The target is an AraC family ligand-binding domain protein from Pseudomonas aeruginosa: MLPDPLPVPLFALRIDRAASRTASHRHACGQLYCLERGLLVVEDEHGRQALPPRQIAWIPPGHPHSAHSHGSLAGWSAYLAAEHCRDLPRHPGVLACSAFVALIVERATRWPTGSAWNTERENLLRVLLDELRHAVPQRTRLPYPGDSRLRRIAEALLANPGDPRPAAEWARWSG

The binder is a nanobody, which starts as: QVQLQESGGGLVQPGGSLRLSCAASGTPFSPFIVGWYRQAPGKERELVASIPIGDALEYAESVEGRFTISRDNVKNTLYLQMNSLKPEDTAMYYCRDDFYKSWGQGTQVTVSS

Structure prediction before any mutation:
């Protein structure tokens, strides 16, 4: 269990798992999800948002949310100390995920636990925050379809993990 | 450097219960991202449950409602309460540090039909 509030400005980990569900909760840090494969649904008081691959789900500090996957998924999750989130969006949403952001976070997933925060990590954090401030918002809300529509989208993404379609296009495709 | 030791496995009938324990030691900074994974014969390891941050609880869909993950911060021990066990829960169960992909030795759970 990560301490909350975080003892470091940025903490990241890779995810690779079968279908799972995270119960409703909140934490003081901000959170980013990005998938390489699969479909994640994040829920909060404002509704449901589907996260297809190569987009970032942003969850601001203190924001209550839950999540579940349709099928297996792979990608990463990152946590930002609240003091570094002041210039990031105040509402949850989906952002475009540049290859540069993905590489920064991938590097952070390899940092040893308990190792000292240093200048290299500080520089990477500053670049990451700058990229996130300039990321293009994606306005996506799936209609609330039956599980079969979400399952079809998940199956299509498993068959073609590189598919770049945003959630609105997936909603039209699935019917 | 973290050392993980699982215990509490065994043979149980369908519908039975077991409680697994994972003791963490060997570092002044205990691993805080620790989860339970399992590996059935011929299958890949899969996540069962984790406590990623704060009071967040994550469960695989296959065990939700039947298994409960918890932690004792004083003892630096992670638990998995397994109820309503089924033959498909038969597997080697591992505690894991998600940062270094460090695994414990595992504890066998066998649910006989």
């Amino acid at each position: 269990m990560l301490p909350d509030p975080l003892p470091v400005p940025l903490f990241a980990l890779r995810i690779d798992r079968a279908a799972s569900r995270t119960a409703s909760h909140r934490h003081a840090c901000g959170q980013l999800y990005c998938l390489e494969r699969g479909l994640l649904v994040v829920e909060d008081e404002h509704g449901r948002q589907a996260l297809p691959p190569r987009q970032i789900a942003w969850i601001p500090p203190g924001h209550p949310h839950s999540a579940h996957s349709h099928g297996s998924l792979a990608g990463w999750s990152a946590y930002l100390a609240a003091e570094h989130c002041r210039d990031l969006p105040r509402h949850p949403g989906v952002l475009a995920c540049s290859a540069f952001v993905a590489l920064i976070v991938e590097r952070a997933t390899r940092w040893p636990t308990g190792s000292a925060w240093n200048t290299e990590r500080e520089n990477l954090l500053r670049v990451l925050l700058d990229e996130l401030r300039h990321a293009v918002p994606q306005r996506t809300r799936l209609p609330y379809p039956g599980d079969s529509r979400l399952r079809r989208i998940a199956e299509a993404l498993l068959a073609n993990p590189g598919d770049p379609r945003p959630a609105a296009e997936w909603a039209r495709w699935s019917g | 450097q973290v050392q993980l030791q699982e215990s509490g496995g065994g043979l149980v009938q369908p519908g039975g219960s077991l409680r697994l324990s994972c003791a963490a030691s060997g570092t002044p900074f205990s691993p805080f991202i620790v989860g339970w994974y399992r590996q059935a014969p011929g299958k890949e390891r899969e996540l069962v449950a984790s406590i990623p941050i704060g009071d967040a609880l994550e469960y695989a869909e296959s065990v939700e409602g039947r298994f409960t993950i918890s932690r004792d911060n004083v003892k630096n021990t992670l638990y998995l309460q397994m109820n309503s066990l089924k033959p498909e829960d038969t597997a080697m169960y591992y505690c894991r540090d998600d940062f270094y992909k460090s695994w414990g030795q595992g504890t066998q759970v066998t649910v006989s039909s």

Numbering runs sequentially along each chain, without an antibody scheme. All structures and binding outcomes here are computed, and none has experimental support.

The site combines strands and loops. The binder's CDR2 and nearby framework lie along target residues Arg17 to His27, held by backbone hydrogen bonds and by salt bridges to Arg17 and Arg21. CDR1 and CDR2 also meet the target's N-terminus, while CDR1 and CDR3 cover its hydrophobic Leu13 and Phe11. Each mutant is made from, and compared with, the best design so far, called the reference.

Would dropping I33M with F99Q from the panel mean missing a better binder? No, predicted binding declines. The binder's Ile33 in CDR1 packs against target Leu13, and its Phe99 in CDR3 against target Phe11 and Thr113. The mutant has no reliable pose. Flexible methionine and polar glutamine may both cover this surface less well, but their effects cannot be separated.

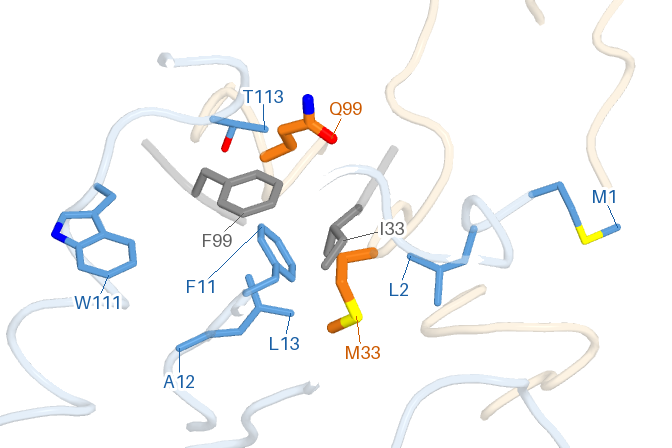
I33M and F99Q near target Phe11, Leu13 and Thr113, with old side chains gray, new ones orange and target residues blue. Each close-up shows one of several predicted models, with close polar atoms joined by dashes; the description keeps to bonds found in a majority of the models.

Is I51E a help, a hindrance or neither for binding? A hindrance, by prediction. Ile51 in the binder's CDR2 rests against target Met1, whereas glutamate leaves the placement of the nanobody uncertain. A charge may be costly in this nonpolar spot, or may disturb the base of the loop.

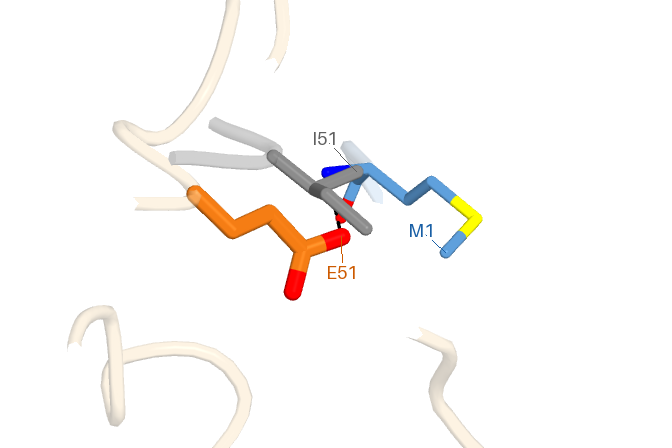
I51E beside target Met1.

In the model, does L57I tighten or loosen the complex? It loosens it. The binder's Leu57 in CDR2 makes a backbone-to-backbone hydrogen bond with target Ala23, and the mutant has no dependable binding mode. Isoleucine offers the same backbone groups, so the contacts do not explain this.

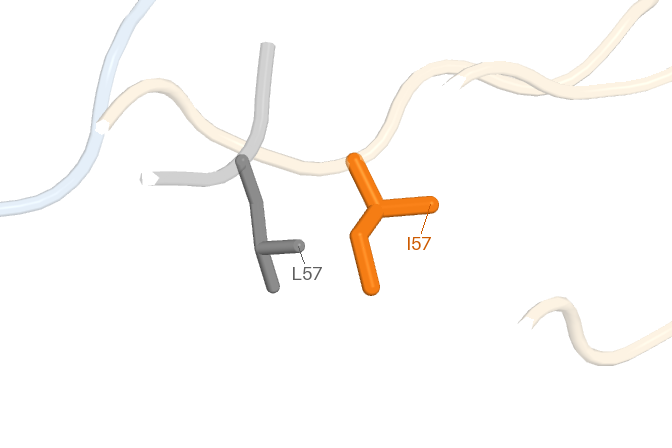
L57I, with no target residue close enough to be drawn.

Would F99I be a stronger or a weaker candidate? Weaker, the prediction suggests. The binder's Phe99 lays a flat ring against target Phe11 and Thr113, and isoleucine yields no convincing complex. Since both are hydrophobic, the ring's shape or reach probably matters.

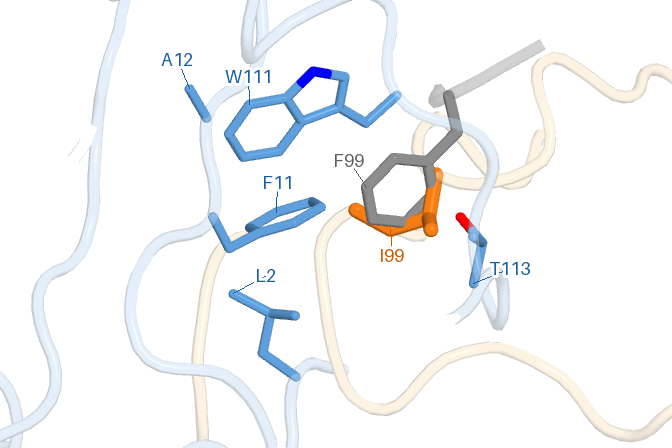
F99I laid onto the reference pose, near target Phe11, Trp111 and Thr113.

How does binding shift, if at all, with I53R and E58L? It is predicted to shift downward. In the binder's CDR2, Ile53 packs against target Leu2, His27 and Tyr79. Glu58 lies against target Arg17 and Ser20, making a salt bridge to the first and a hydrogen bond to the second. The mutant cannot be placed reliably. It brings charge to a largely nonpolar contact and removes it from a polar one, and either could be responsible.

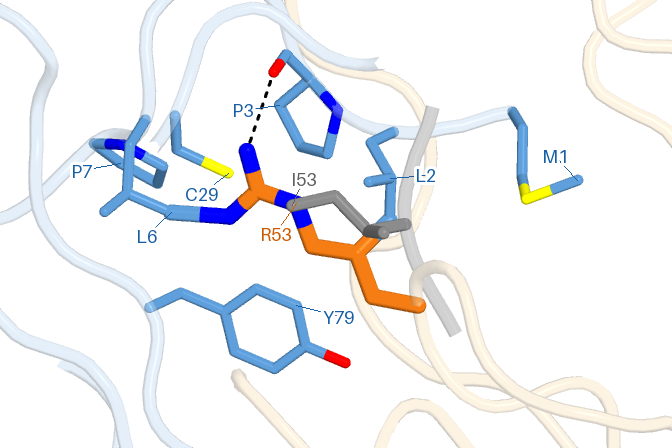
I53R near target Leu2, Cys29 and Tyr79.

Verdict on G54Y? Detrimental in the model. The binder's Gly54 in CDR2 hydrogen-bonds to target Leu2, backbone to backbone, and no clear pose emerges with tyrosine. Glycine allows close approach and unusual backbone angles, which a bulky ring may prevent.

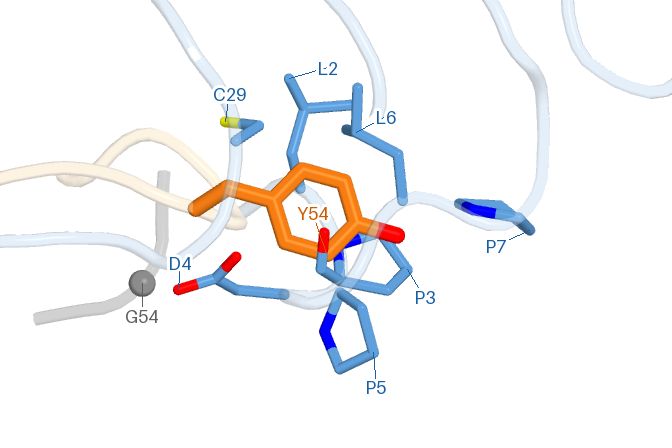
G54Y overlaid on the reference pose, near target Leu2, Pro5 and Cys29.

Would leaving out F99W mean overlooking a better binder? No, it is expected to bind worse. Tryptophan keeps an aromatic ring where the binder's Phe99 meets target Phe11 and Thr113, yet the docking becomes uncertain. Together with the isoleucine result, this suggests that phenylalanine's particular size and shape suit this pose.

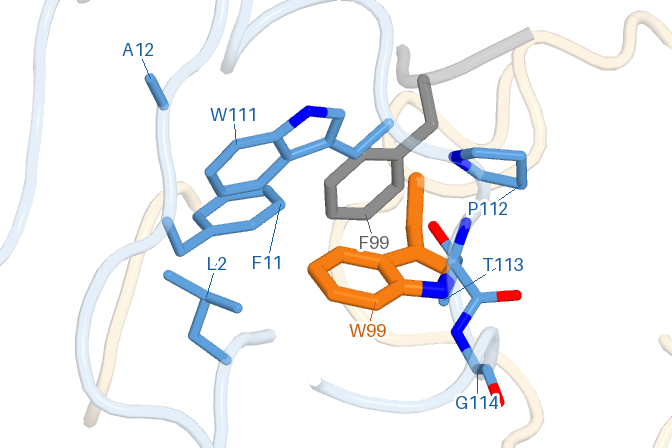
F99W laid onto the reference pose, near target Phe11, Trp111 and Thr113.

Does L57V help binding, hinder it or do neither? It hinders predicted binding. The binder's Leu57 has its backbone bond to target Ala23, while the valine mutant lacks a trustworthy pose. Valine, like isoleucine, branches right beside the backbone and might alter the local packing of CDR2, though the contacts offer no evidence for that.

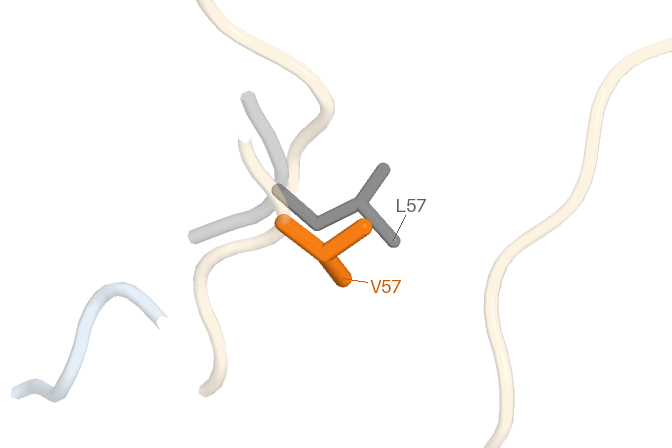
L57V, with no target residue near enough to show.

Does I53K tighten or loosen the modelled complex? It loosens it. Lysine replaces the binder isoleucine that nestles against target Leu2, His27 and Tyr79, and the complex is no longer well defined. This single mutation supports the inference that a long, positively charged side chain is poorly suited here.

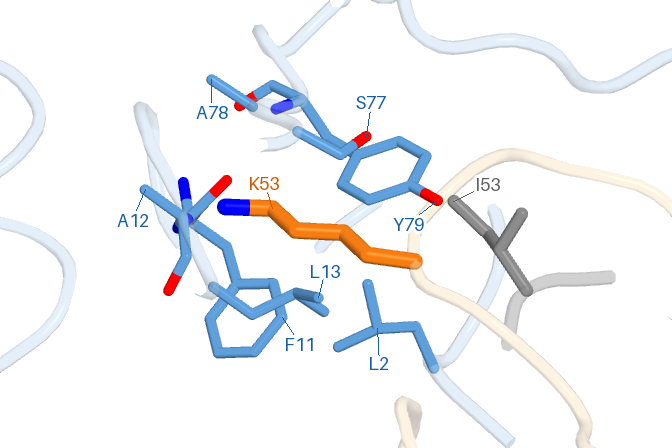
I53K overlaid on the reference pose, near target Leu2, Leu13 and Tyr79.

Is D55Y a stronger or a weaker candidate? Weaker, as modelled. Asp55 in the binder's CDR2 only grazes target His25 and Arg26, yet tyrosine leaves no credible pose. Such light contact explains little, although aspartate often helps shape turns and the ring may be too large.

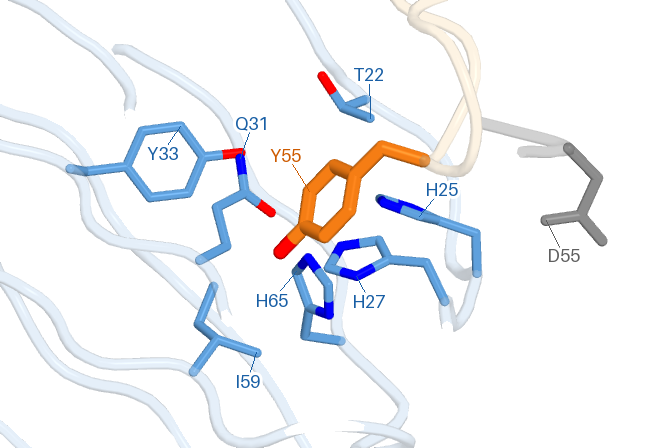
D55Y laid onto the reference pose, near target His25, His27 and Tyr33.

Which way does binding move with D55I? Downward, in the prediction. The binder's Asp55 again gives up its faint contact with target His25 and Arg26, with no settled arrangement in its place. Two differently shaped replacements both fare worse, so aspartate's charge or its suitability for a turn may matter more than its packing.

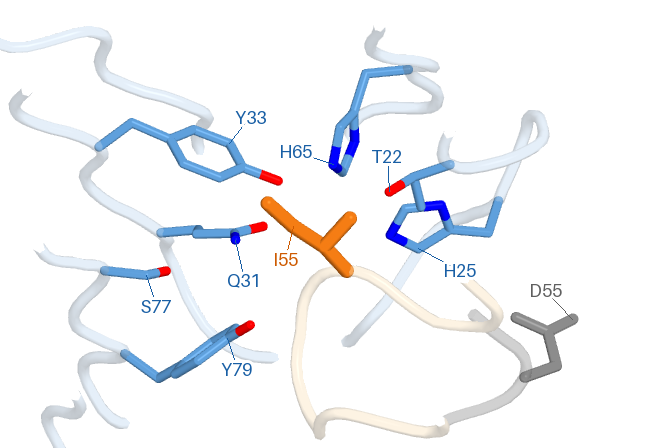
D55I overlaid on the reference pose, near target Thr22, His25 and Tyr79.

And the verdict on F32R with L57I? Predicted to be detrimental. The binder's Phe32 in CDR1 packs against target Pro3 and makes backbone bonds to Met1 and Leu2, while its Leu57 bonds to target Ala23. The mutant has no reliable placement. L57I already scores worse alone, so this says little about arginine. The starting design remains the reference.

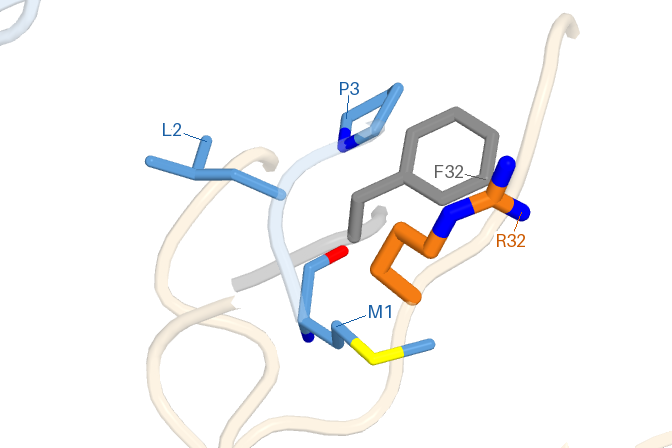
F32R near target Met1, Leu2 and Pro3.

Would dropping A56G from the panel mean missing a better binder? Yes, it is predicted to bind far better. Ala56 in the binder's CDR2 packs against target His25, whereas Gly56 only brushes Ala23, Ser24 and His25. The pose shifts, and the binder's Phe32 gains packing against target Leu6, Phe11 and Leu13. Meanwhile binder Ile51, Ile53 and Glu58 lose their packing against target Met1, Leu2 and Arg17, respectively. Removing a methyl group probably gives CDR2 the room or flexibility to reseat the nanobody, so the benefit seems to arise away from the mutation. A56G joins the reference.

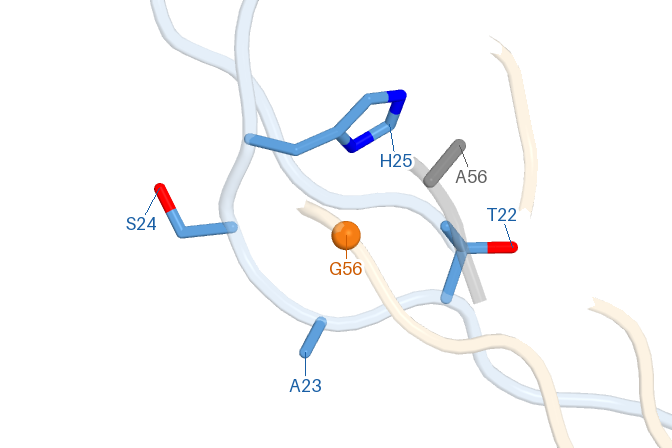
A56G beside target Thr22, Ala23, Ser24 and His25.

Is I53P a help, a hindrance or neither? A large help, by prediction. In the shifted pose, the binder's Ile53 packs against target His27, Cys29 and Tyr79. Pro53 keeps His27 and picks up Pro5, while binder Asp55 loses a hydrogen bond to the backbone of target Arg26. These contacts hardly account for so large a gain. Proline may stiffen CDR2 in a useful shape while remaining compact and nonpolar, unlike lysine or arginine. I53P is carried forward with A56G.

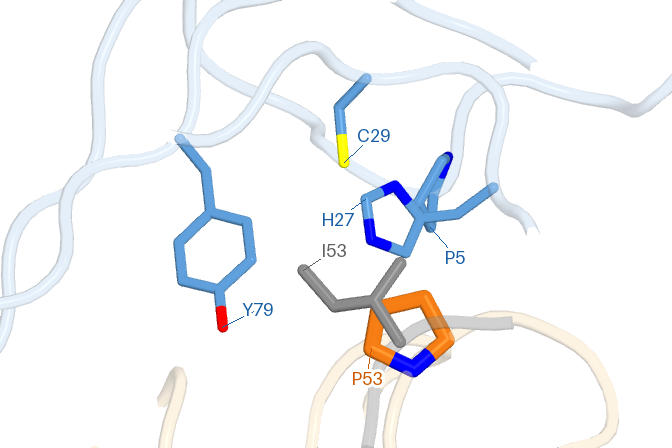
I53P among target Pro5, His27, Cys29 and Tyr79.

In the model, do F32V and D98E together tighten or loosen the complex? They tighten it. The binder's Phe32 packs against target Leu6, Phe11, Leu13 and Tyr79, while the smaller Val32 keeps Leu6 and Phe11 and adds Pro7. In CDR3, Glu98 rests on target Leu13 just as Asp98 does, and binder Ile33 gains packing on that leucine. Valine may leave its neighbor more room, but neither mutation is tested alone, so the credit is shared. Both enter the reference.

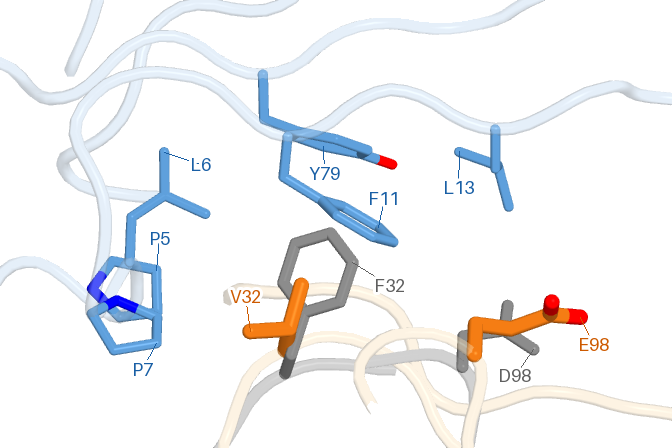
F32V and D98E near target Leu6, Pro7, Phe11 and Leu13.

Would I33A with E58Y make a stronger or a weaker candidate? A far weaker one, the model suggests. The binder's Ile33 now covers target Leu13 and Tyr79. Its Glu58 lies against target Arg17, Ser20 and Thr22, with the salt bridge to Arg17 and hydrogen bond to Ser20. No convincing pose survives. Alanine removes hydrophobic bulk and tyrosine removes the complementary charge, and either loss could be decisive.

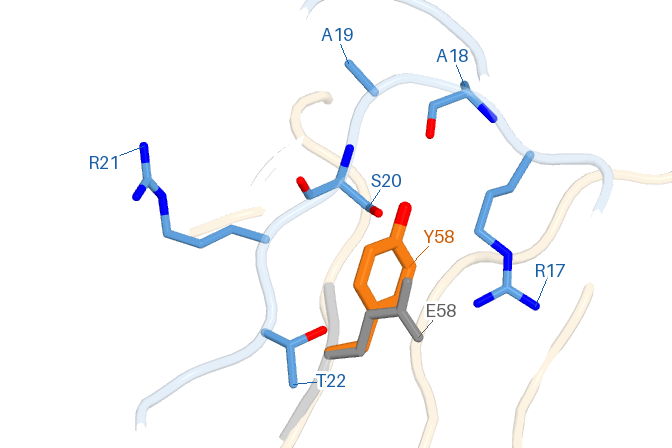
E58Y laid onto the reference pose, near target Arg17, Ser20 and Thr22.

How does binding shift, if at all, with G56Y? Predicted binding falls sharply. The binder's Gly56 sits lightly against target Ala23 and His25, and tyrosine leaves the pose unresolved. With glycine also outperforming alanine, the likely lesson is that this position needs clearance or backbone freedom. Sparse contact need not mean spare room.

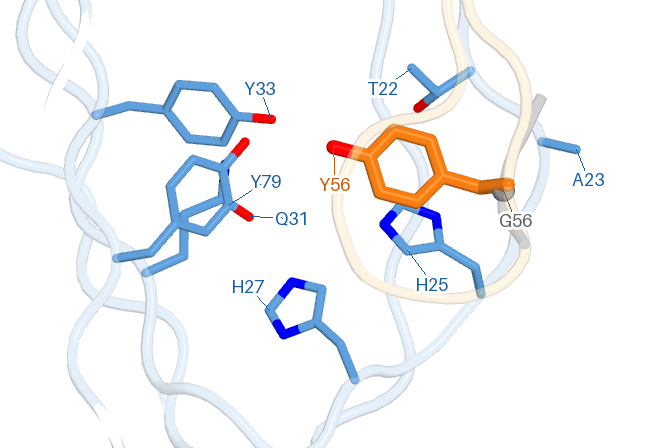
G56Y near target Ala23, His25, His27 and Tyr33.

Verdict on G54Y in the current reference? Strongly detrimental, as computed. The binder's Gly54 now just skims target Arg26 and His27, and again tyrosine gives no dependable complex. The mutation fares worse in two different settings, which suggests that the CDR2 loop itself benefits from glycine, although crowding against the target is also possible.

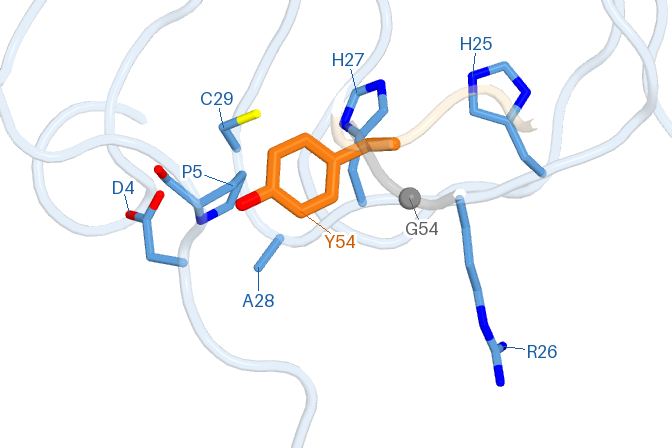
G54Y overlaid on the reference pose, near target Pro5, Arg26 and His27.

The best design carries F32V, I53P, A56G and D98E. It has a confidently modelled interface and is predicted to bind far better than the start: QVQLQESGGGLVQPGGSLRLSCAASGTPFSPVIVGWYRQAPGKERELVASIPPGDGLEYAESVEGRFTISRDNVKNTLYLQMNSLKPEDTAMYYCRDEFYKSWGQGTQVTVSS

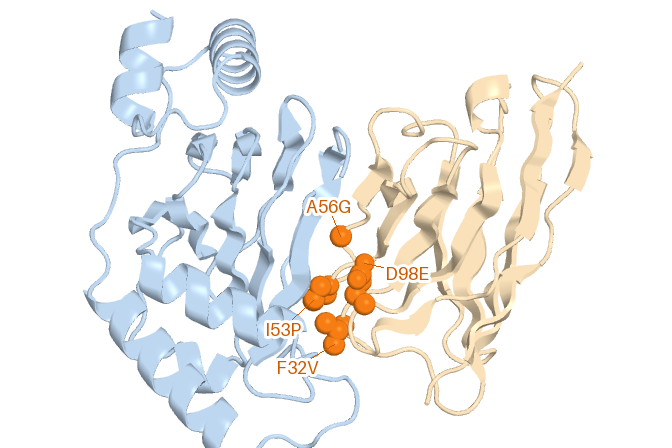
The whole final complex, with the target pale blue, the binder pale orange and side chains that differ from the start as orange spheres.

The predictions favor nonpolar side chains of well-matched size over the target's hydrophobic patch. Binder Val32 covers target Leu6, Pro7 and Phe11, Ile33 covers Leu13 and Tyr79, and Phe99 meets Pro7, Val8 and Phe11. Binder Glu98 also rests on Leu13, and Pro53 fits among target Pro5, His27, Cys29 and Tyr79.

Along the target's arginine-bearing stretch, the favored design offers backbone pairing and acidic side chains. Binder Leu57, Tyr59 and Glu61 bond to the backbones of target Ala23, Arg21 and Ala19, while Glu58 and Glu64 form salt bridges with Arg17 and Arg21. Binder Leu47 packs against Arg17. In CDR3, Tyr100 hydrogen-bonds to target Thr113, and Lys101 to the backbones of Thr109 and Trp111. Many of these contacts are never tested singly.

Above all, the predictions favor a compact CDR2 in the binder, with proline at 53 and glycine at 54 and 56. They argue against bulky rings at 54 to 56 and, from the starting pose, against charge at 51 or 53, isoleucine at 55, isoleucine or valine at 57, and isoleucine or tryptophan at 99. Against this target, the largest predicted gains come from small residues that appear to let the loop sit well.